Designing an antibody Fv against aminoglycoside N(6')-acetyltransferase type 1

The site on this enzyme poses a problem of mixed chemistry. Exposed leucines, prolines and a tyrosine lie among histidines, carboxylates and arginines, largely on helices and loops, so a binder has to cover nonpolar surface while accommodating the charges beside it.

The target sequence: METIHTATYLDLHELLPLFRDLWPDDEPTGLHQTLTEILSSNKFRIWVSRQDTTATGFIYVSIRYDYVEGADHSPTGFVEGIYVRPAFRKNGIAYRLLQAGEQWLREAGCRQIGSDMQFDNQMSFDFHHRAGFVEAGRLITFIKDL

The starting Fv: VH: EVQLVESGGGLVQPGKSLKLSCEASGFTFSKDLMHWVRQAPGRGLESVAYIDLNGDEAKYADAVKGRFTVSRDNAKNLLFLQMNILKSEDTAMYYCARDENALEYWGQGTMVTVSS VL: DIQMTQSPSSLPASLGDRVTINCQASQDTGSYFNWYQQKPGKAPKLLIYYDDLLADGVPSRFSGSGSGRDSSFTISSLESEDIGSYYCQQRDSSSVTFGPGTKLEIK

Backbone model:
Amino acid sequence: METIHTATYLDLHELLPLFRDLWPDDEPTGLHQTLTEILSSNKFRIWVSRQDTTATGFIYVSIRYDYVEGADHSPTGFVEGIYVRPAFRKNGIAYRLLQAGEQWLREAGCRQIGSDMQFDNQMSFDFHHRAGFVEAGRLITFIKDL
Amino acid sequence: EVQLVESGGGLVQPGKSLKLSCEASGFTFSKDLMHWVRQAPGRGLESVAYIDLNGDEAKYADAVKGRFTVSRDNAKNLLFLQMNILKSEDTAMYYCARDENALEYWGQGTMVTVSS
Amino acid sequence: DIQMTQSPSSLPASLGDRVTINCQASQDTGSYFNWYQQKPGKAPKLLIYYDDLLADGVPSRFSGSGSGRDSSFTISSLESEDIGSYYCQQRDSSSVTFGPGTKLEIK
């Protein structure tokens, strides 16, 4: 049976490997500290999707007051991360996670929701397009060590 | 230095109640998940219950659901396990443990014996 | 709840041996494995967490790994102080589950 619920500290150790799947370069102990901060903040919220007791995915959203590309209103909701385990994809779970995040952001006073993706991520592009996002821009960034 | 000290164990008859305590020191108690883990004599480790940072939500092993209640008093650095309707299969050493990344810190345990 | 198995259940070994203990969960929860040592009459002690990270103060002769439903724990060169029982542990949303334990003996 599928459920989607807000995350609490009791979900932390199951969220950790899901976060690392999405951000594999992050160290697990650093992610633990980050999750503790997210779960204790009123500016962030996480929903977990489950099949029975097994966590299948999450959405992590924020309320942003700073600049968001393409936004006309403040505060703006933002999808910080969304992930569904490969075995559970193409069943609409990511869309239902997004709906939960959007509802909370509306209740918090956000009129828009932003998101970003890596330039060459066609699966993420397809999801955003089908979910009703409109491309707001593309960025090429540079960095030089001093 | 992190310390966890359990108390409240003893000999008790089936069907009766017992309340265990765990006193914590050496860390910010309110920032960690806390666990009760038990071990029957000669047997392996079994999770009993664990509780979130504020005591708002807890999880229980199926064998103790409806009979045991975990709670915490963050102002006094105390963790509790209320054990009701005790059965002989509840006979075990009961440990409290602090869950940071895993169960890094354990108490020495308090023995509960349920016997007629 | 998930079920955990460990093999072997009892392991006689000689000083200096490389020792490996295996653990398997009944299903792939996506969760990390942790490993604990328990000496007779003592509380368990964390050795390995997040599949392969050493807990503070744990000698580098101990190591761990995890993939899918499986985890391995290894002592690269057995020392006399390593006698005891070893438990793997994993969690899902509703439970924390320990393996049944492996008793390591010096022969």
């Amino acid at each position: 049976m599928e459920t989607i619920h807000t995350a609490t500290y009791l979900d932390l150790h199951e969220l950790l490997p899901l976060f690392r799947d999405l951000w594999p370069d992050d160290e697990p102990t650093g992610l633990h500290q980050t999750l503790t901060e997210i779960l204790s903040s009123n500016k962030f919220r996480i929903w977990v999707s489950r099949q029975d007791t097994t966590a299948t995915g999450f959405i992590y959203v924020s309320i942003r007051y700073d600049y968001v590309e393409g936004a006309d209103h403040s505060p703006t909701g933002f999808v910080e991360g969304i992930y569904v385990r490969p075995a559970f994809r193409k069943n609409g779970i990511a869309y239902r996670l997004l709906q939960a995040g959007e509802q909370w952001l509306r209740e918090a006073g956000c009129r828009q929701i932003g998101s970003d993706m890596q330039f060459d991520n066609q699966m993420s592009f397809d999801f955003h397009h089908r979910a009703g996002f409109v491309e707001a821009g593309r960025l090429i960034t540079f960095i030089k060590d001093l | 230095e992190v310390q966890l000290v359990e108390s409240g164990g003893g000999l008790v008859q089936p069907g009766k109640s017992l309340k265990l305590s765990c006193e914590a020191s050496g860390f910010t108690f309110s920032k960690d998940l806390m666990h009760w883990v038990r071990q029957a004599p000669g047997r392996g480790l079994e999770s009993v219950a664990y509780i979130d940072l504020n005591g708002d939500e807890a999880k229980y092993a199926d064998a103790v659901k409806g009979r045991f209640t975990v709670s915490r008093d963050n102002a006094k650095n105390l963790l509790f396990l209320q054990m009701n309707i005790l059965k002989s299969e509840d006979t075990a050493m009961y440990y409290c443990a602090r869950d940071e990344n895993a169960l890094e810190y354990w108490g020495q345990g308090t023995m509960v014996t349920v016997s007629s | 709840d998930i079920q955990m198995t460990q093999s072997p259940s009892s392991l006689p070994a000689s000083l200096g041996d490389r020792v490996t203990i295996n653990c398997q969960a009944s299903q792939d929860t996506g969760s990390y494995f942790n490993w604990y040592q328990q000496k007779p009459g003592k509380a368990p002690k964390l050795l390995i967490y997040y599949d392969d990270l050493l807990a503070d103060g744990v000698p580098s002769r101990f190591s761990g790994s995890g993939s899918g439903r499986d985890s391995s724990f290894t002592i690269s060169s057995l020392e006399s102080e390593d006698i005891g029982s070893y438990y793997c542990q994993q969690r899902d949303s509703s439970s924390v589950t320990f393996g049944p334990g492996t008793k390591l003996e010096i022969k």

Every structure and every effect on binding described here was computed, and none was measured. Numbering is sequential along each chain, and each substitution was made in the best design up to that point, the parent sequence.

In the starting model, heavy CDR-H1 and CDR-H2 gathered around target T8, Y9 and L10, while CDR-H3 reached target H13 and H32. The light chain covered target L16 and P17 and formed a salt bridge from light D28 to target R85.

The first round, light D92S in CDR-L3, left predicted binding essentially unchanged. The aspartate had hydrogen-bonded to target T53, whereas the serine lay against target E14. Neighboring light S93 gained a hydrogen bond to E14 but lost its packing against target R50. Gains and losses apparently balanced, and the parent sequence was kept.

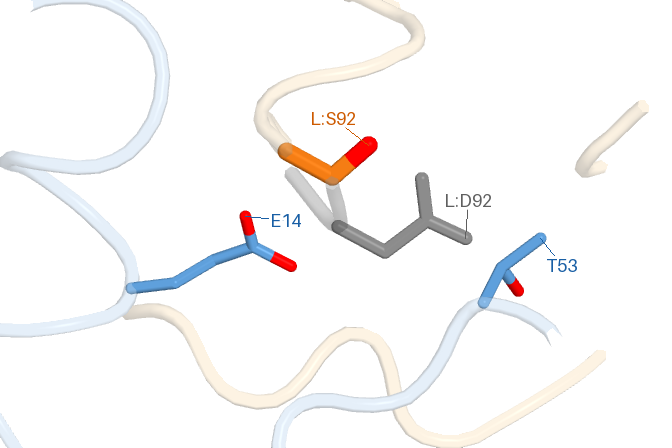
Light D92S near target E14 and T53, with the old side chain in gray, the new one in orange and target residues in blue. In every panel, a dashed line is a polar contact in that particular model; only those that persist from model to model count as bonds in the text.

Light T29M, in CDR-L1, ranked lower. The threonine had only grazed target T54 and R85, and the methionine variant could not be placed with confidence. A long side chain may have disturbed the loop, but the contacts offer no explanation.

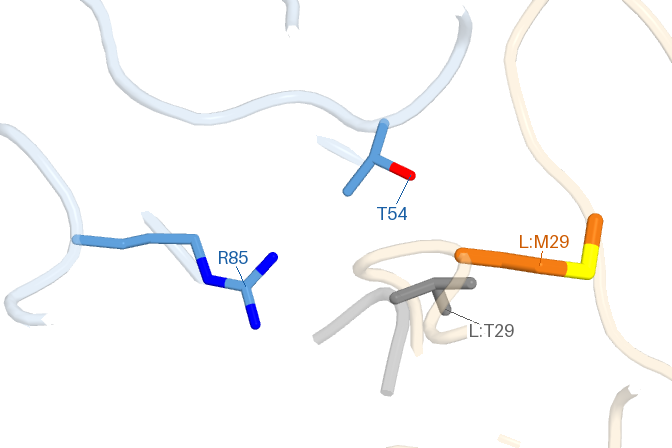
Light T29M with target T54 and R85.

Light Y32L was predicted to be severely damaging. This CDR-L1 tyrosine had rested on target L16 and P17, and with leucine no reliable pose emerged. Aromatic rings pack well against proline, so the patch probably needs a broad, flat face that a branched aliphatic side chain cannot supply.

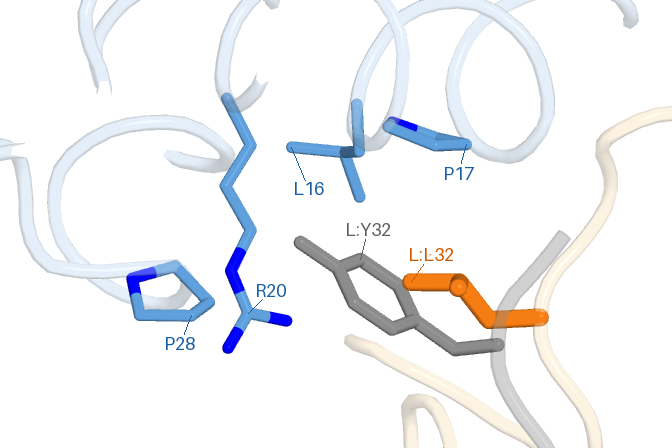
Light Y32L with target L16, P17, R20 and P28.

With light R91I in CDR-L3, predicted binding improved. Both side chains packed against target H13, but isoleucine presumably covered the ring without bringing a positive charge into the interface. On the heavy chain, D52 gained contact with target Y9, L53 with target T36 and D99 with H13, while light D92 lost its hydrogen bond to target T53. This variant became the parent sequence.

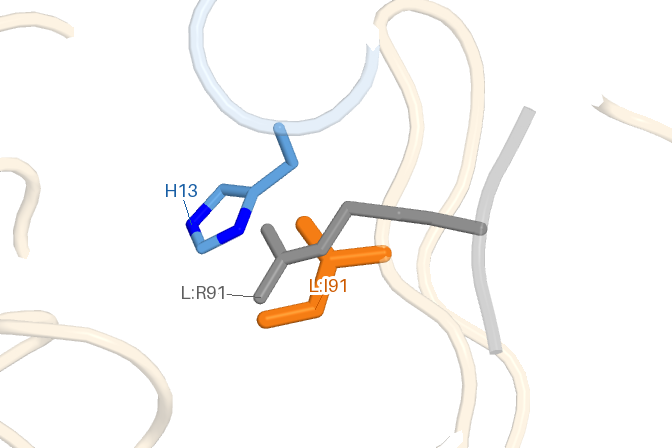
Light R91I with target H13.

Heavy A102V, in CDR-H3, ranked far lower. Alanine and valine both made only glancing contact with target H13. Heavy N101 now leaned on target H32, and heavy L53 left target T36. These shifts hardly account for so large a loss, though the branched valine may have crowded the loop.

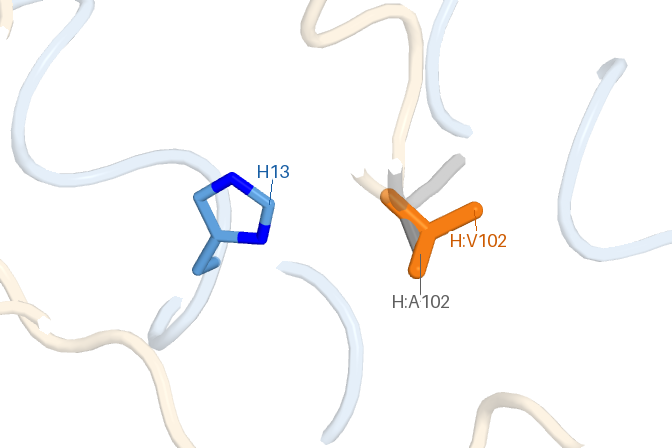
Heavy A102V with target H13.

Light G30Q, in CDR-L1, was computed to be unfavorable. The glycine had skimmed target P17 and R85, and glutamine reached across to target L18 and R85, while heavy L53 again lost target T36. The added contact may have cost a close approach or a backbone conformation that glycine permits.

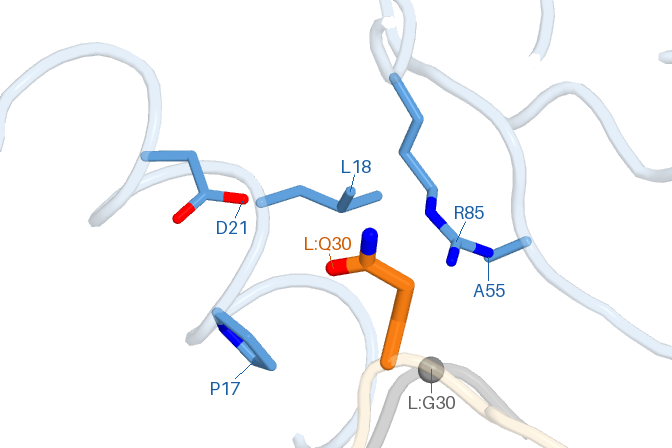
Light G30Q with target P17, L18, D21, A55 and R85.

Light S93E reduced predicted binding. In the parent sequence, this CDR-L3 serine hydrogen-bonded to target E14 and R50. Glutamate kept the backbone bond to E14 and the packing against target L10 and D11, but lost the side-chain bonds, and several CDR-H2 contacts also disappeared. A carboxylate so near acidic D11 and E14 was probably repelled.

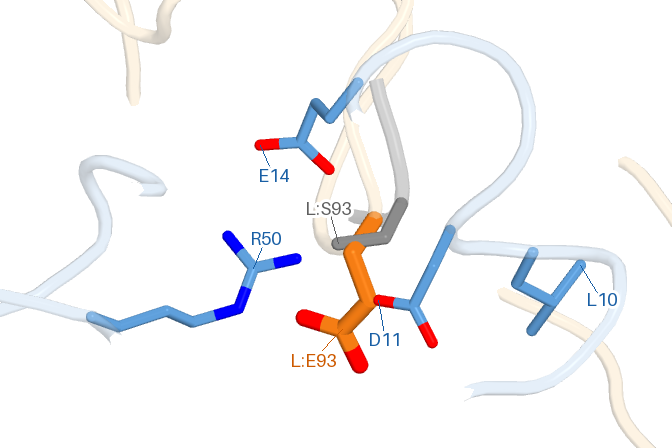
Light S93E with target L10, D11, E14 and R50.

The next round returned to light D92S, which was now predicted to be advantageous and was carried forward. With light I91 in place, the aspartate had no bond to target T53 and sat close to the like charge of target E14. Serine preserved the packing against E14 without that charge. The difference from the first round suggests that the aspartate became a liability once its hydrogen bond and the adjacent arginine were gone.

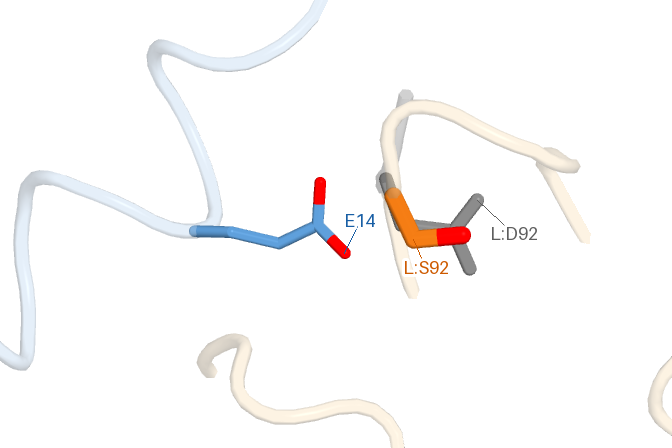
Light D92S with target E14.

Heavy N54V, in CDR-H2, was predicted to be tolerated, with no advantage. Valine packed against target Y9, which the asparagine had scarcely reached. That ring was already covered by heavy L33, D52 and L53, so further contact may have had little to offer, and the asparagine stayed.

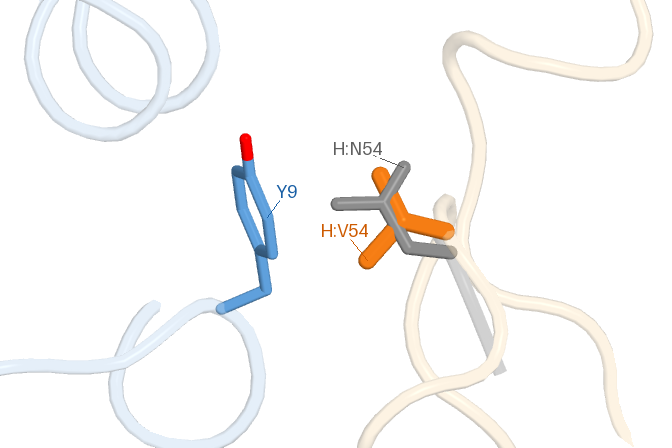
Heavy N54V with target Y9.

Predicted binding was likewise unchanged by light S31T in CDR-L1. The extra methyl group turned faint contact with target H13 and E14 into firmer packing, seemingly too small a gain to matter. The serine was retained.

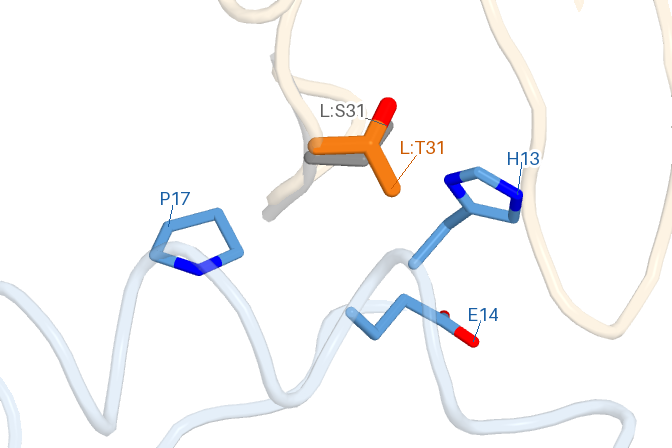
Light S31T with target H13, E14 and P17.

Heavy A58R, in CDR-H2, ranked level with the parent sequence and was not adopted. The alanine had lain at the fringe of target L10, and the arginine found no consistent partner, probably facing solvent. Heavy E57 lost its hydrogen bond to target T8 at no evident cost.

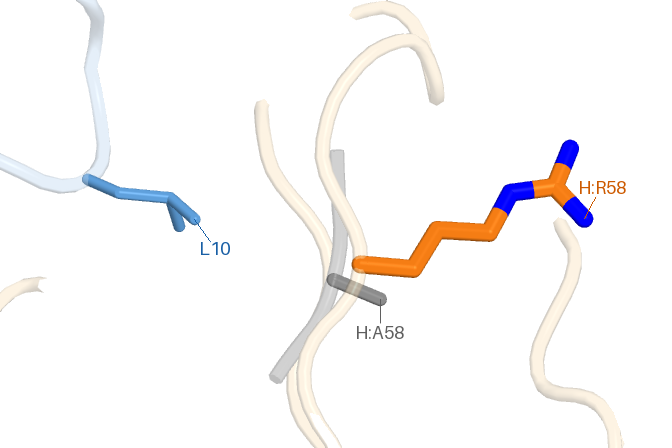
Heavy A58R with target L10.

Light G30D sharply reduced predicted binding. Where glycine had lightly brushed the target, aspartate packed against target L18 and R85 and formed a salt bridge with the latter. Even that complementary charge did not compensate. Together with the glutamine result, this suggests that the loop needs the small size or backbone freedom of glycine.

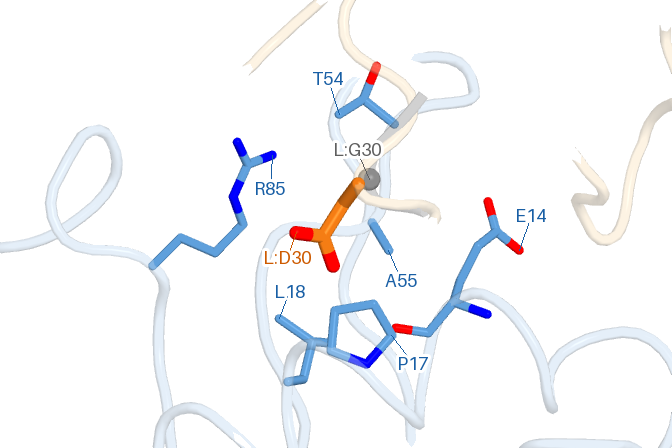
Light G30D with target E14, P17, L18, T54, A55 and R85.

Heavy N101P, in CDR-H3, was computed to be favorable and entered the parent sequence. Proline, like the asparagine, made only marginal contact with target H13 and H32, but its neighbors rearranged. Heavy D99 gained side-chain and backbone hydrogen bonds to H32, and heavy E100 exchanged its backbone bond to H32 for packing. Proline restricts the backbone and may have held the loop in a shape that presented D99 better.

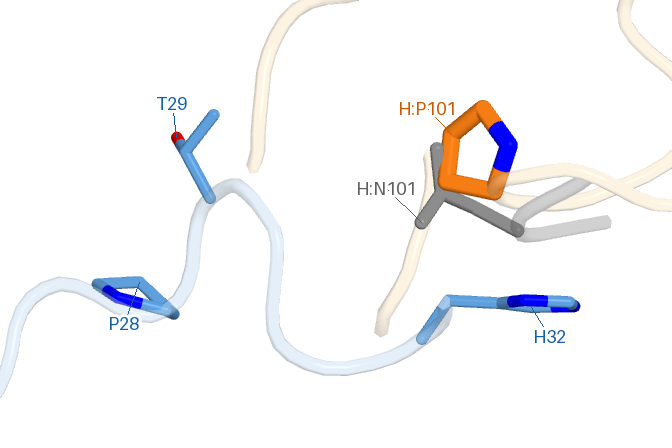
Heavy N101P with target P28, T29 and H32.

Heavy P101H ranked lower, so the proline remained. Histidine made more direct contact, lying against target T29 and H32, yet heavy D99 lost its bonds to H32 and heavy E100 regained its earlier one. The reversal supports the idea that this position matters chiefly through loop shape.

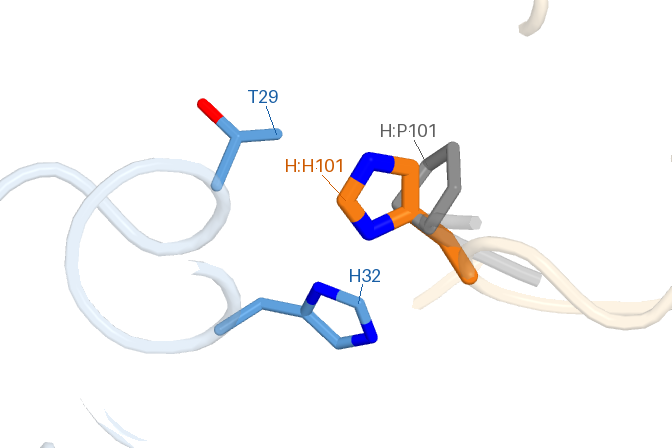
Heavy P101H with target T29 and H32.

The best design overall carried light R91I + light D92S + heavy N101P. It ranked far higher than the starting Fv, and its interface was predicted with confidence.

Its sequence: VH: EVQLVESGGGLVQPGKSLKLSCEASGFTFSKDLMHWVRQAPGRGLESVAYIDLNGDEAKYADAVKGRFTVSRDNAKNLLFLQMNILKSEDTAMYYCARDEPALEYWGQGTMVTVSS VL: DIQMTQSPSSLPASLGDRVTINCQASQDTGSYFNWYQQKPGKAPKLLIYYDDLLADGVPSRFSGSGSGRDSSFTISSLESEDIGSYYCQQISSSSVTFGPGTKLEIK

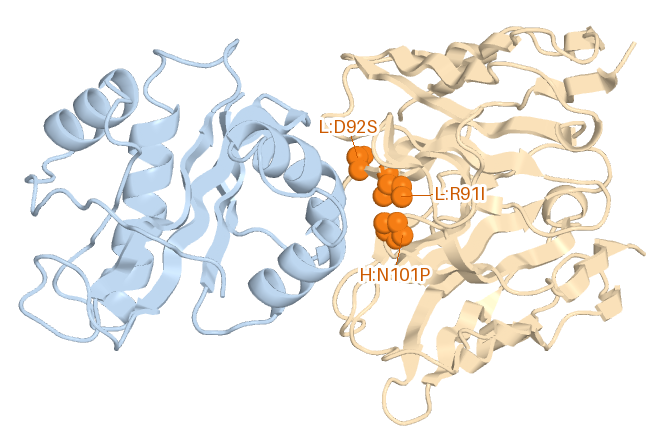
The whole final complex, with the target in pale blue, the binder in pale orange and side chains that differ from the start as orange spheres.

For this target, the predictions favor an aromatic ring at light 32 over target L16 and P17, a nonpolar side chain at light 91 against target H13, and small, neutral, polar residues at light 92 and 93 beside target E14. In CDR-H3 they favor proline at heavy 101, with heavy D99 bonding to target H13 and H32. Heavy L33, Y50 and L53 covered target Y9 and L10, and light D28 and D52 paired with target R85 and R20, although none of these binder positions was varied.

The predictions argue against carboxylates near target D11 and E14 once light 91 is nonpolar, and against enlarging light T29, light G30 or heavy A102. Extra contact alone was a poor guide, since it brought no computed gain at heavy 54 or light 31 and accompanied losses at light 30 and heavy 101.